# A minibinder against a DUF2007 protein

The target is a DUF2007 domain-containing protein from unclassified Euryarchaeota; the sequence here may be one domain of it. The binding site spans several strands and their neighbouring loops.

Target sequence: MTYYLLKPCRTATAFISTLKKARRFPLEEAAVTLKSSGFGITDLKVMLVVAGDPELTFYESGKILVKTDDEAAAKSAIDRVYGALGLSPPVEATAAA

Starting binder, 94 residues: SRRRELERILRRVIRKMRRSYPGEERKIRYVERQLRKGIDLILRFKDRRVRRLLFDFLVMKLQELMDEDIDDEEFEERADEVLEEFKRDLEKVV

Predicted starting complex, target first:
Amino acid sequence: MTYYLLKPCRTATAFISTLKKARRFPLEEAAVTLKSSGFGITDLKVMLVVAGDPELTFYESGKILVKTDDEAAAKSAIDRVYGALGLSPPVEATAAA
Amino acid sequence: SRRRELERILRRVIRKMRRSYPGEERKIRYVERQLRKGIDLILRFKDRRVRRLLFDFLVMKLQELMDEDIDDEEFEERADEVLEEFKRDLEKVV
């Protein structure tokens, strides 16, 4: 089951993920949560840069941009970030999110 | 220079938009206008990586608007709003 839509970016070698349920993520709180899960975070206020290969950018809307041509790698990275934020609804353990 | 680097990236973005959105020349020219204004706002940041990330953010917002089913007049109004919000967001970046 997909809780986000993954599309290739039309203007760059990248993928963009959009959550199916619109919501706003205060980036300061998201950064704390992601750091506690072991992610390296650079907080640019308008976005979080999540260290990795591929590197990804997380926005207040919940969108993620991943600069790669490898869709499987993009999905894996996105799943880990959204999972750490408790956004993976098929698992009942996410009730705390 | 900072400007030349971003303008080269801008030209590449616009070239790809023309391929992705055939027949949308008025909207694409307006995107180019707004991205140039965005470059002016971005140049004050000393870090090259930060400038590129901010530019990519603005491109993403305008590209999302290109995907909406709206006429040229509404597009231009919404693109102005995107740029104004971007300007406000930049006030948060240190």

The target offers a loop around R10 and T11, a largely hydrophobic patch including V46, M47 and Y59, and charged residues such as K63 and K67. Binder helix 3 runs across these features, while helix 1 meets the loop and the C-terminal end lies beside target V46.

All structures and outcomes here are computed, with effects on binding inferred from scored models of the complex rather than measured. Each candidate is made from, and compared with, the incumbent: the best design so far.

## The R10 loop and hydrophobic patch

Problem: What does Q63E in binder helix 3 do?

Solution: Computed binding goes up sharply, and this candidate becomes the incumbent. Glutamate keeps a hydrogen bond to target T11 but bonds to the backbone of R10 instead of that of T11. Binder D67 also gains a salt bridge to target K7. A negative charge plausibly suits this positively charged neighbourhood.

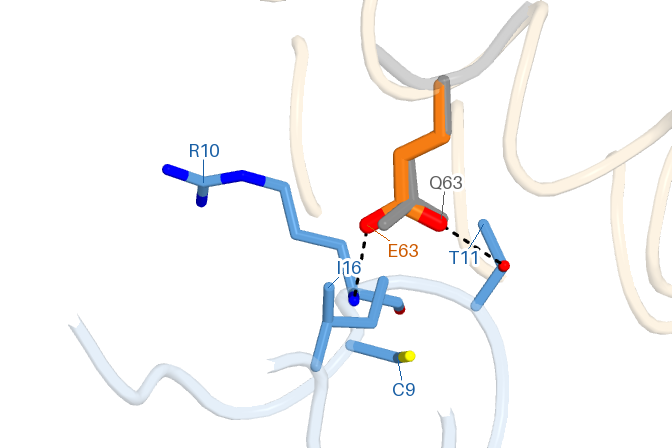
Q63E beside target R10 and T11, with the old side chain gray, the new one orange and target residues blue. These views use one predicted model apiece and draw its polar contacts as dashes; the discussion ignores those that don't recur across predictions.

Problem: How does L54F+M60F, adding two rings to helix 3, fare?

Solution: It scores below the incumbent. F54 settles against target L44, V46 and M47, where leucine made little contact. F60 keeps target I16 but trades Y59 for C9 and L65, and binder V93 leaves target V46. The losses may outweigh the new packing, though neither change is isolated.

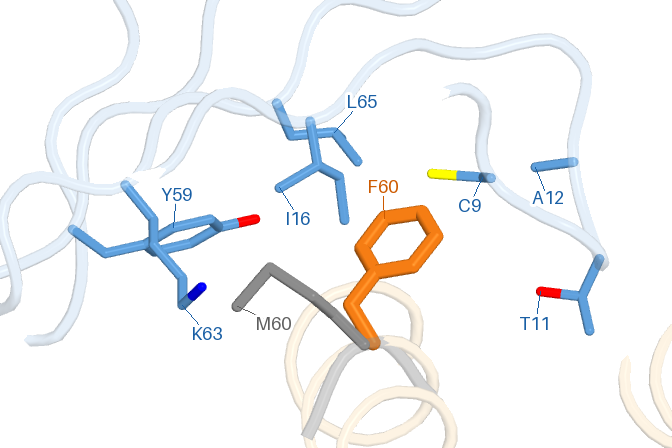
M60F among target C9, I16, Y59 and L65.

Problem: What follows from K16Q in helix 1?

Solution: Computed binding goes down. Both side chains rest against target T11, so the contacts do not explain the drop.

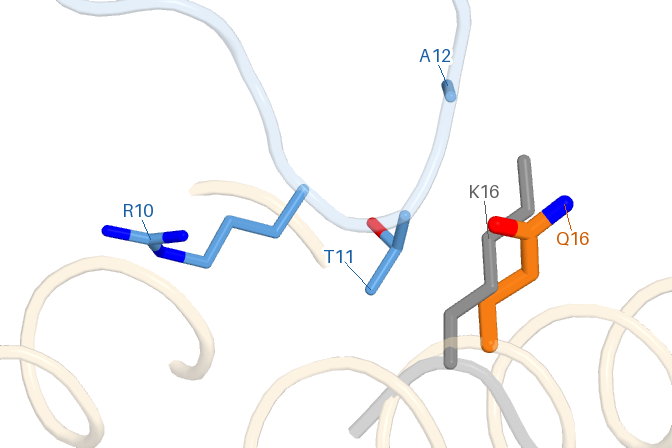
K16Q near target R10, T11 and A12.

Problem: Where does E63S+D89E, in helices 3 and 4, place?

Solution: It scores far below the incumbent. Serine only grazes target T11, giving up glutamate's hydrogen bonds to the loop, and binder D67 loses its bridge to target K7. Position 89 still meets target V46, so the shortening at 63 is the likelier cause.

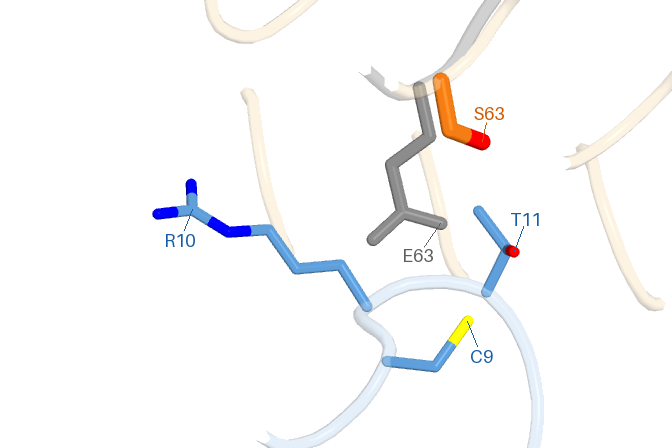
E63S beside target C9, R10 and T11.

Problem: What is the effect of F57V in helix 3?

Solution: Computed binding goes down steeply. Valine touches target M47 and Y59 just as phenylalanine does, but a short, branched side chain probably fills the space against them less well.

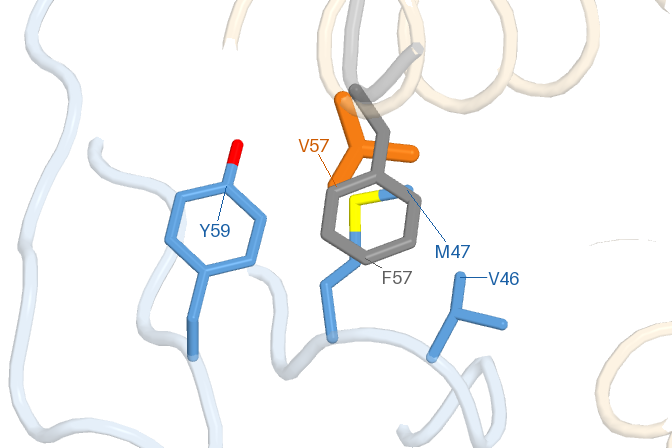
F57V facing target V46, M47 and Y59.

Problem: How does M60I+K92W, in helices 3 and 4, compare?

Solution: The pair scores far below the incumbent. I60 retains target I16 but loses Y59, while W92 gives up lysine's contact with target K45 and finds no lasting partner. The cost cannot be assigned to either change alone.

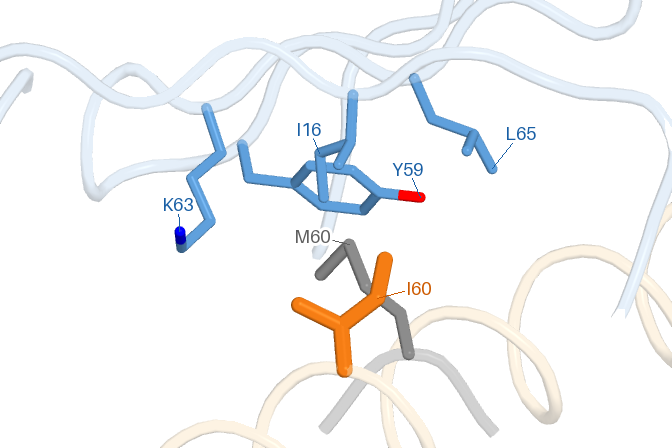
M60I near target I16 and Y59.

## Charged partners and the strand surface

Problem: What happens with Y21E+D56W, in the loop after helix 1 and in helix 3?

Solution: Computed binding goes down a long way. E21 loses tyrosine's hydrogen bond and packing with target R10, despite carrying a complementary charge. W56 lies against target T11 and A12 instead of bridging to K67. Binder E63 also loses its hydrogen bonds to the loop, which the bulky ring may be crowding.

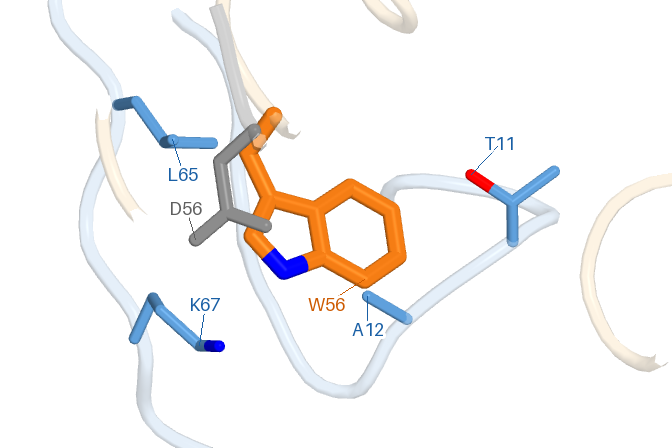
D56W with target T11, A12 and K67.

Problem: What does the charge reversal E64K in helix 3 bring?

Solution: This candidate scores far below the incumbent. The salt bridge to target K63 disappears, and the new lysine, presumably repelled, holds no stable contact. Binder V13, Y21 and D67 lose interactions too, suggesting a wider shift in the interface.

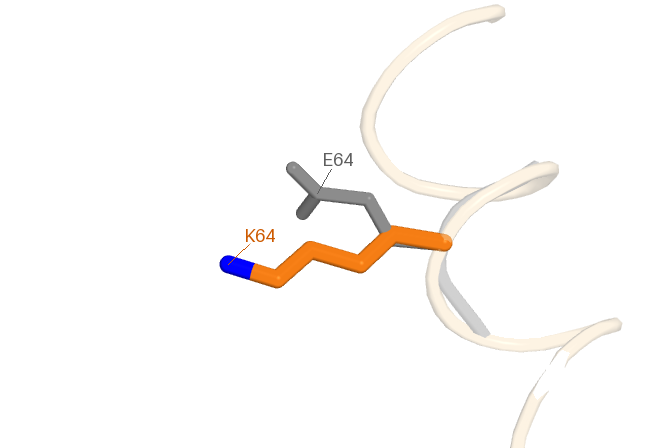
E64K with the old binder laid onto the new pose and no target residue near enough to draw.

Problem: How does L53Y+V93A, in helix 3 and the binder's tail, perform?

Solution: Computed binding goes down heavily. Y53 keeps target M47, adds V49, T57 and K67, and hydrogen-bonds to E55. However, A93 only brushes target V46, where valine sat snugly, and binder E64 loses packing against target K63. Those losses may matter, but the pair leaves tyrosine's own effect unknown.

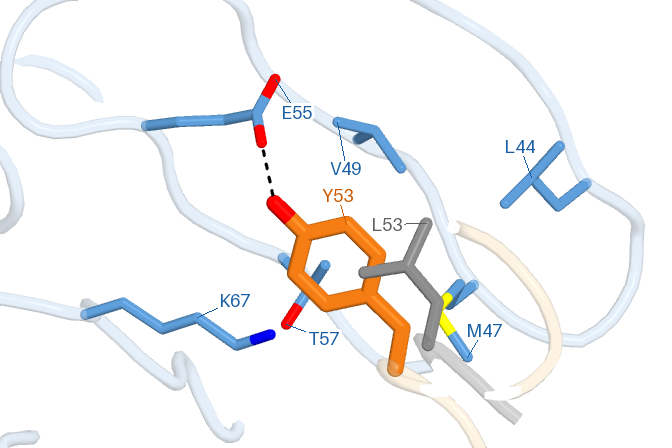
L53Y among target M47, V49, E55, T57 and K67.

Problem: What comes of K16F+M60N, in helices 1 and 3?

Solution: The result scores far below the incumbent. Position 16 moves from target T11 to R10, while binder M17, S20 and Y21 lose packing against that loop. N60 hydrogen-bonds to target K63 but leaves I16. A disturbed helix 1 and a polar group in a hydrophobic spot could both contribute.

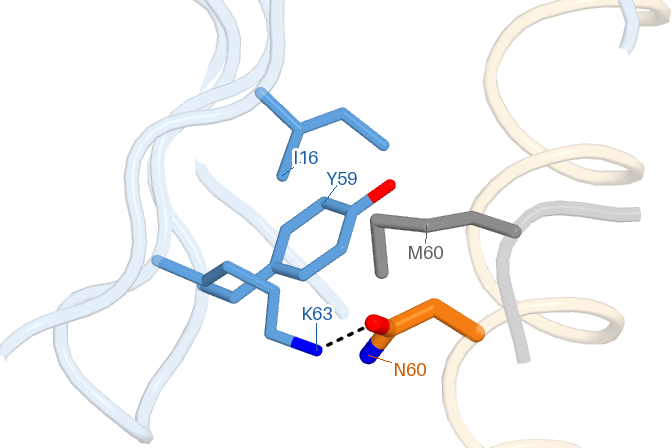
M60N beside target I16, Y59 and K63.

Problem: Which way does D56Q+M60I in helix 3 move the design?

Solution: Computed binding goes down. Both new side chains touch target L65, but position 56 loses its salt bridge to target K67, and position 60 leaves target Y59. Neutral glutamine cannot replace the charge pairing, which may account for part of the decline.

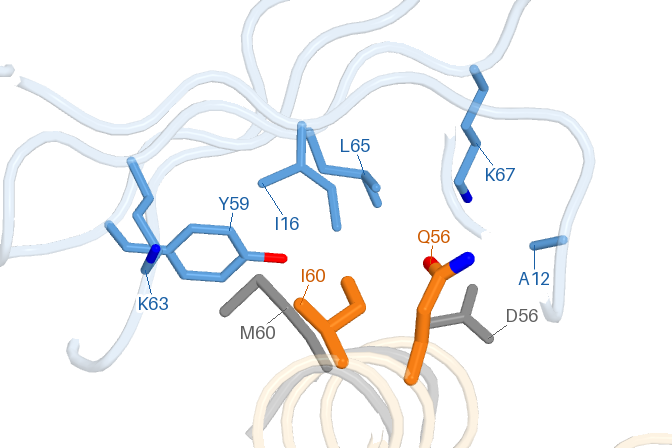
D56Q+M60I with target I16, Y59, L65 and K67.

Problem: How does R49H in helix 3 fare?

Solution: It scores about level with the incumbent and is not kept. A hydrogen bond to target E55 replaces the salt bridge, suggesting that this contact does not need a full positive charge.

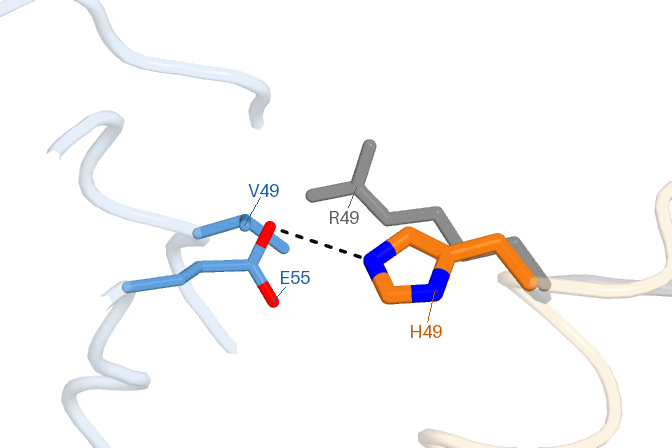
R49H near target V49 and E55.

## Around target T11

Problem: What does E63M in helix 3 do?

Solution: Computed binding goes down sharply. Methionine reaches target T11 but makes none of glutamate's hydrogen bonds, and binder D67 loses its bridge to target K7. Taken with glutamine and serine, this suggests that position 63 benefits from reach and negative charge together.

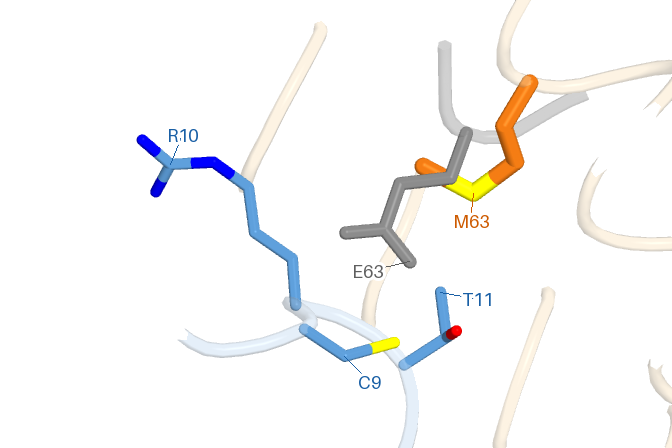
E63M beside target C9, R10 and T11.

Problem: Where does V59R in helix 3 place?

Solution: It scores above the incumbent and replaces it. Valine scarcely reaches target T11, whereas the longer arginine hydrogen-bonds to it. Binder E63 adds packing and a backbone hydrogen bond with T11, and these gains apparently outweigh binder Y21's lost hydrogen bond to target R10.

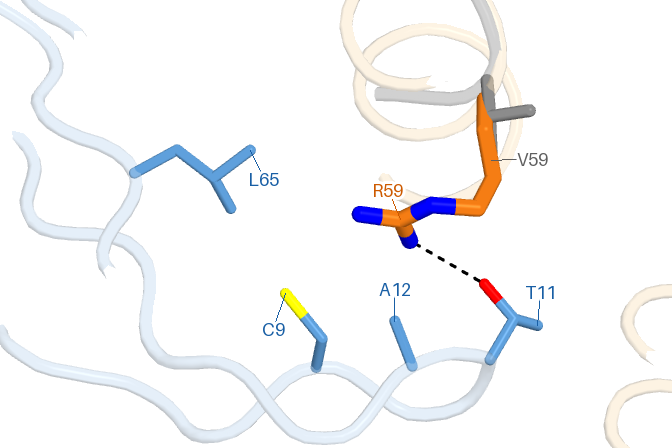
V59R near target T11 and A12.

## Helix 3 across the hydrophobic patch

Problem: What is the effect of L53Y+F57M in helix 3?

Solution: Computed binding goes up, and both changes join Q63E+V59R in the incumbent. Where leucine met only target M47, Y53 also covers L44, V49, E55 and T57, hydrogen-bonding to E55. Flexible M57 keeps target M47 and Y59 and adds V46. Broader packing probably helps, though neither change earns sole credit. Unlike the earlier Y53 candidate, this one has binder M57, R59 and V93, so context seems to matter.

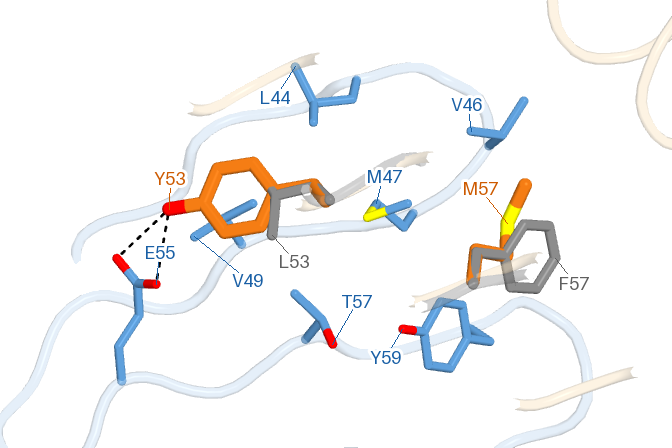
L53Y+F57M against target V46, M47, V49, E55 and Y59.

Problem: How does M60I alone fare on this incumbent?

Solution: Computed binding holds about steady, and M60 stays. Isoleucine keeps target Y59 but loses I16. Binder D56 gains target L65, while binder Y53 and R59 lose target T57 and A12, respectively. In this background, another aliphatic residue seems tolerable.

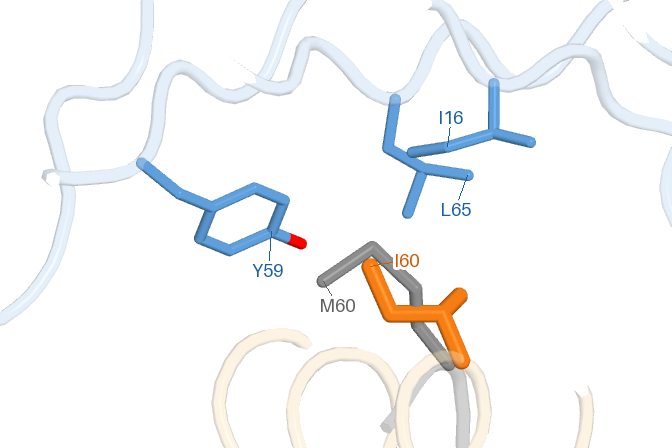
M60I with target I16, Y59 and L65.

Problem: What happens with L54F alone?

Solution: The candidate roughly ties with the incumbent and is set aside. The ring again adds packing against target L44, V46 and M47, but binder K92 and V93 lose V46, and binder Y53 loses target T57. It appears to exchange one set of contacts for another.

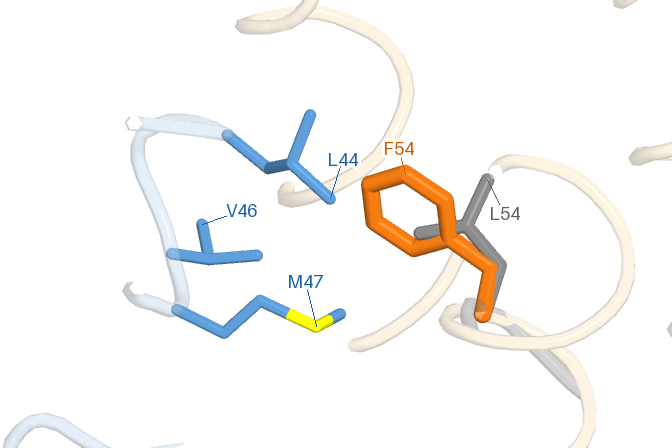
L54F facing target L44, V46 and M47.

## Near target A12 and K67

Problem: How does K16W+R59S, in helices 1 and 3, compare?

Solution: It scores below the incumbent. W16 keeps target T11 and adds A12, but S59 gives up arginine's hydrogen bond to T11 and its packing against A12. That loss is a plausible cause, although replacing binder K16 may also carry a cost.

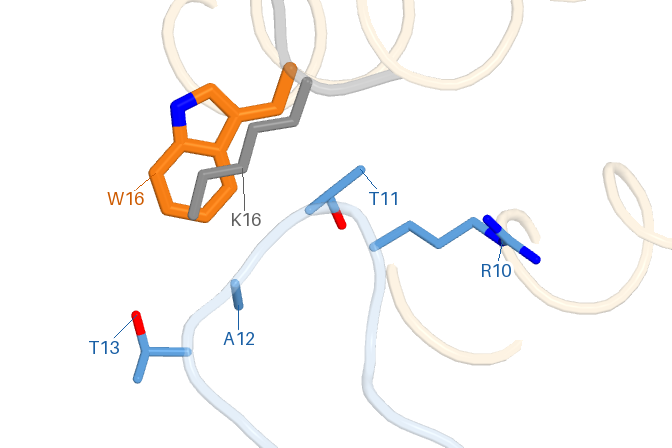
K16W beside target T11 and A12.

Problem: What follows from the charge reversal R52E in helix 3?

Solution: Computed binding is essentially unchanged, so the incumbent stands. The change removes a positive charge near target K67, but glutamate forms no persistent contact of its own; elsewhere, binder R59 gains packing against target T11. The apparent repulsion probably costs little.

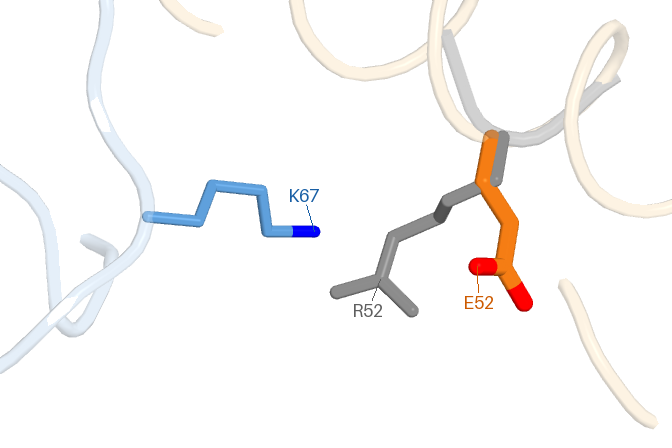
R52E near target K67.

## The whole interface

The best design overall carries L53Y+F57M+V59R+Q63E. It scores far above the starting binder, and its interface is predicted with confidence.

Final sequence: SRRRELERILRRVIRKMRRSYPGEERKIRYVERQLRKGIDLILRFKDRRVRRYLFDMLRMKLEELMDEDIDDEEFEERADEVLEEFKRDLEKVV

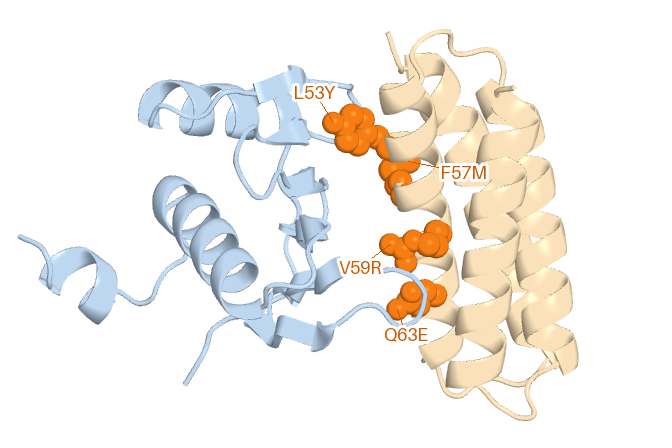
The final complex, with the target pale blue, the binder pale orange and side chains that differ from the start as orange spheres.

The predictions favor a helix 3 that hydrogen-bonds to the target's R10 and T11 loop. Glutamate at binder position 63 and arginine at 59 have the clearest support, each from a single change. They also favor acids facing the target's positive residues: binder E64 with target K63 and, on less direct evidence, binder D56 with target K67 and binder D67 with target K7 and R10.

Over the hydrophobic patch, the models favor tyrosine at binder position 53 together with methionine at 57, plus methionine or isoleucine at 60. At the edges, the best design retains binder K16 and Y21 against the target loop and V93 against target V46.

The predictions argue against a neutral residue at binder position 63, a positive one at 64, a small one at 57 and replacement of K16. Added bulk is also best avoided where it merely displaces contacts that the binder already makes.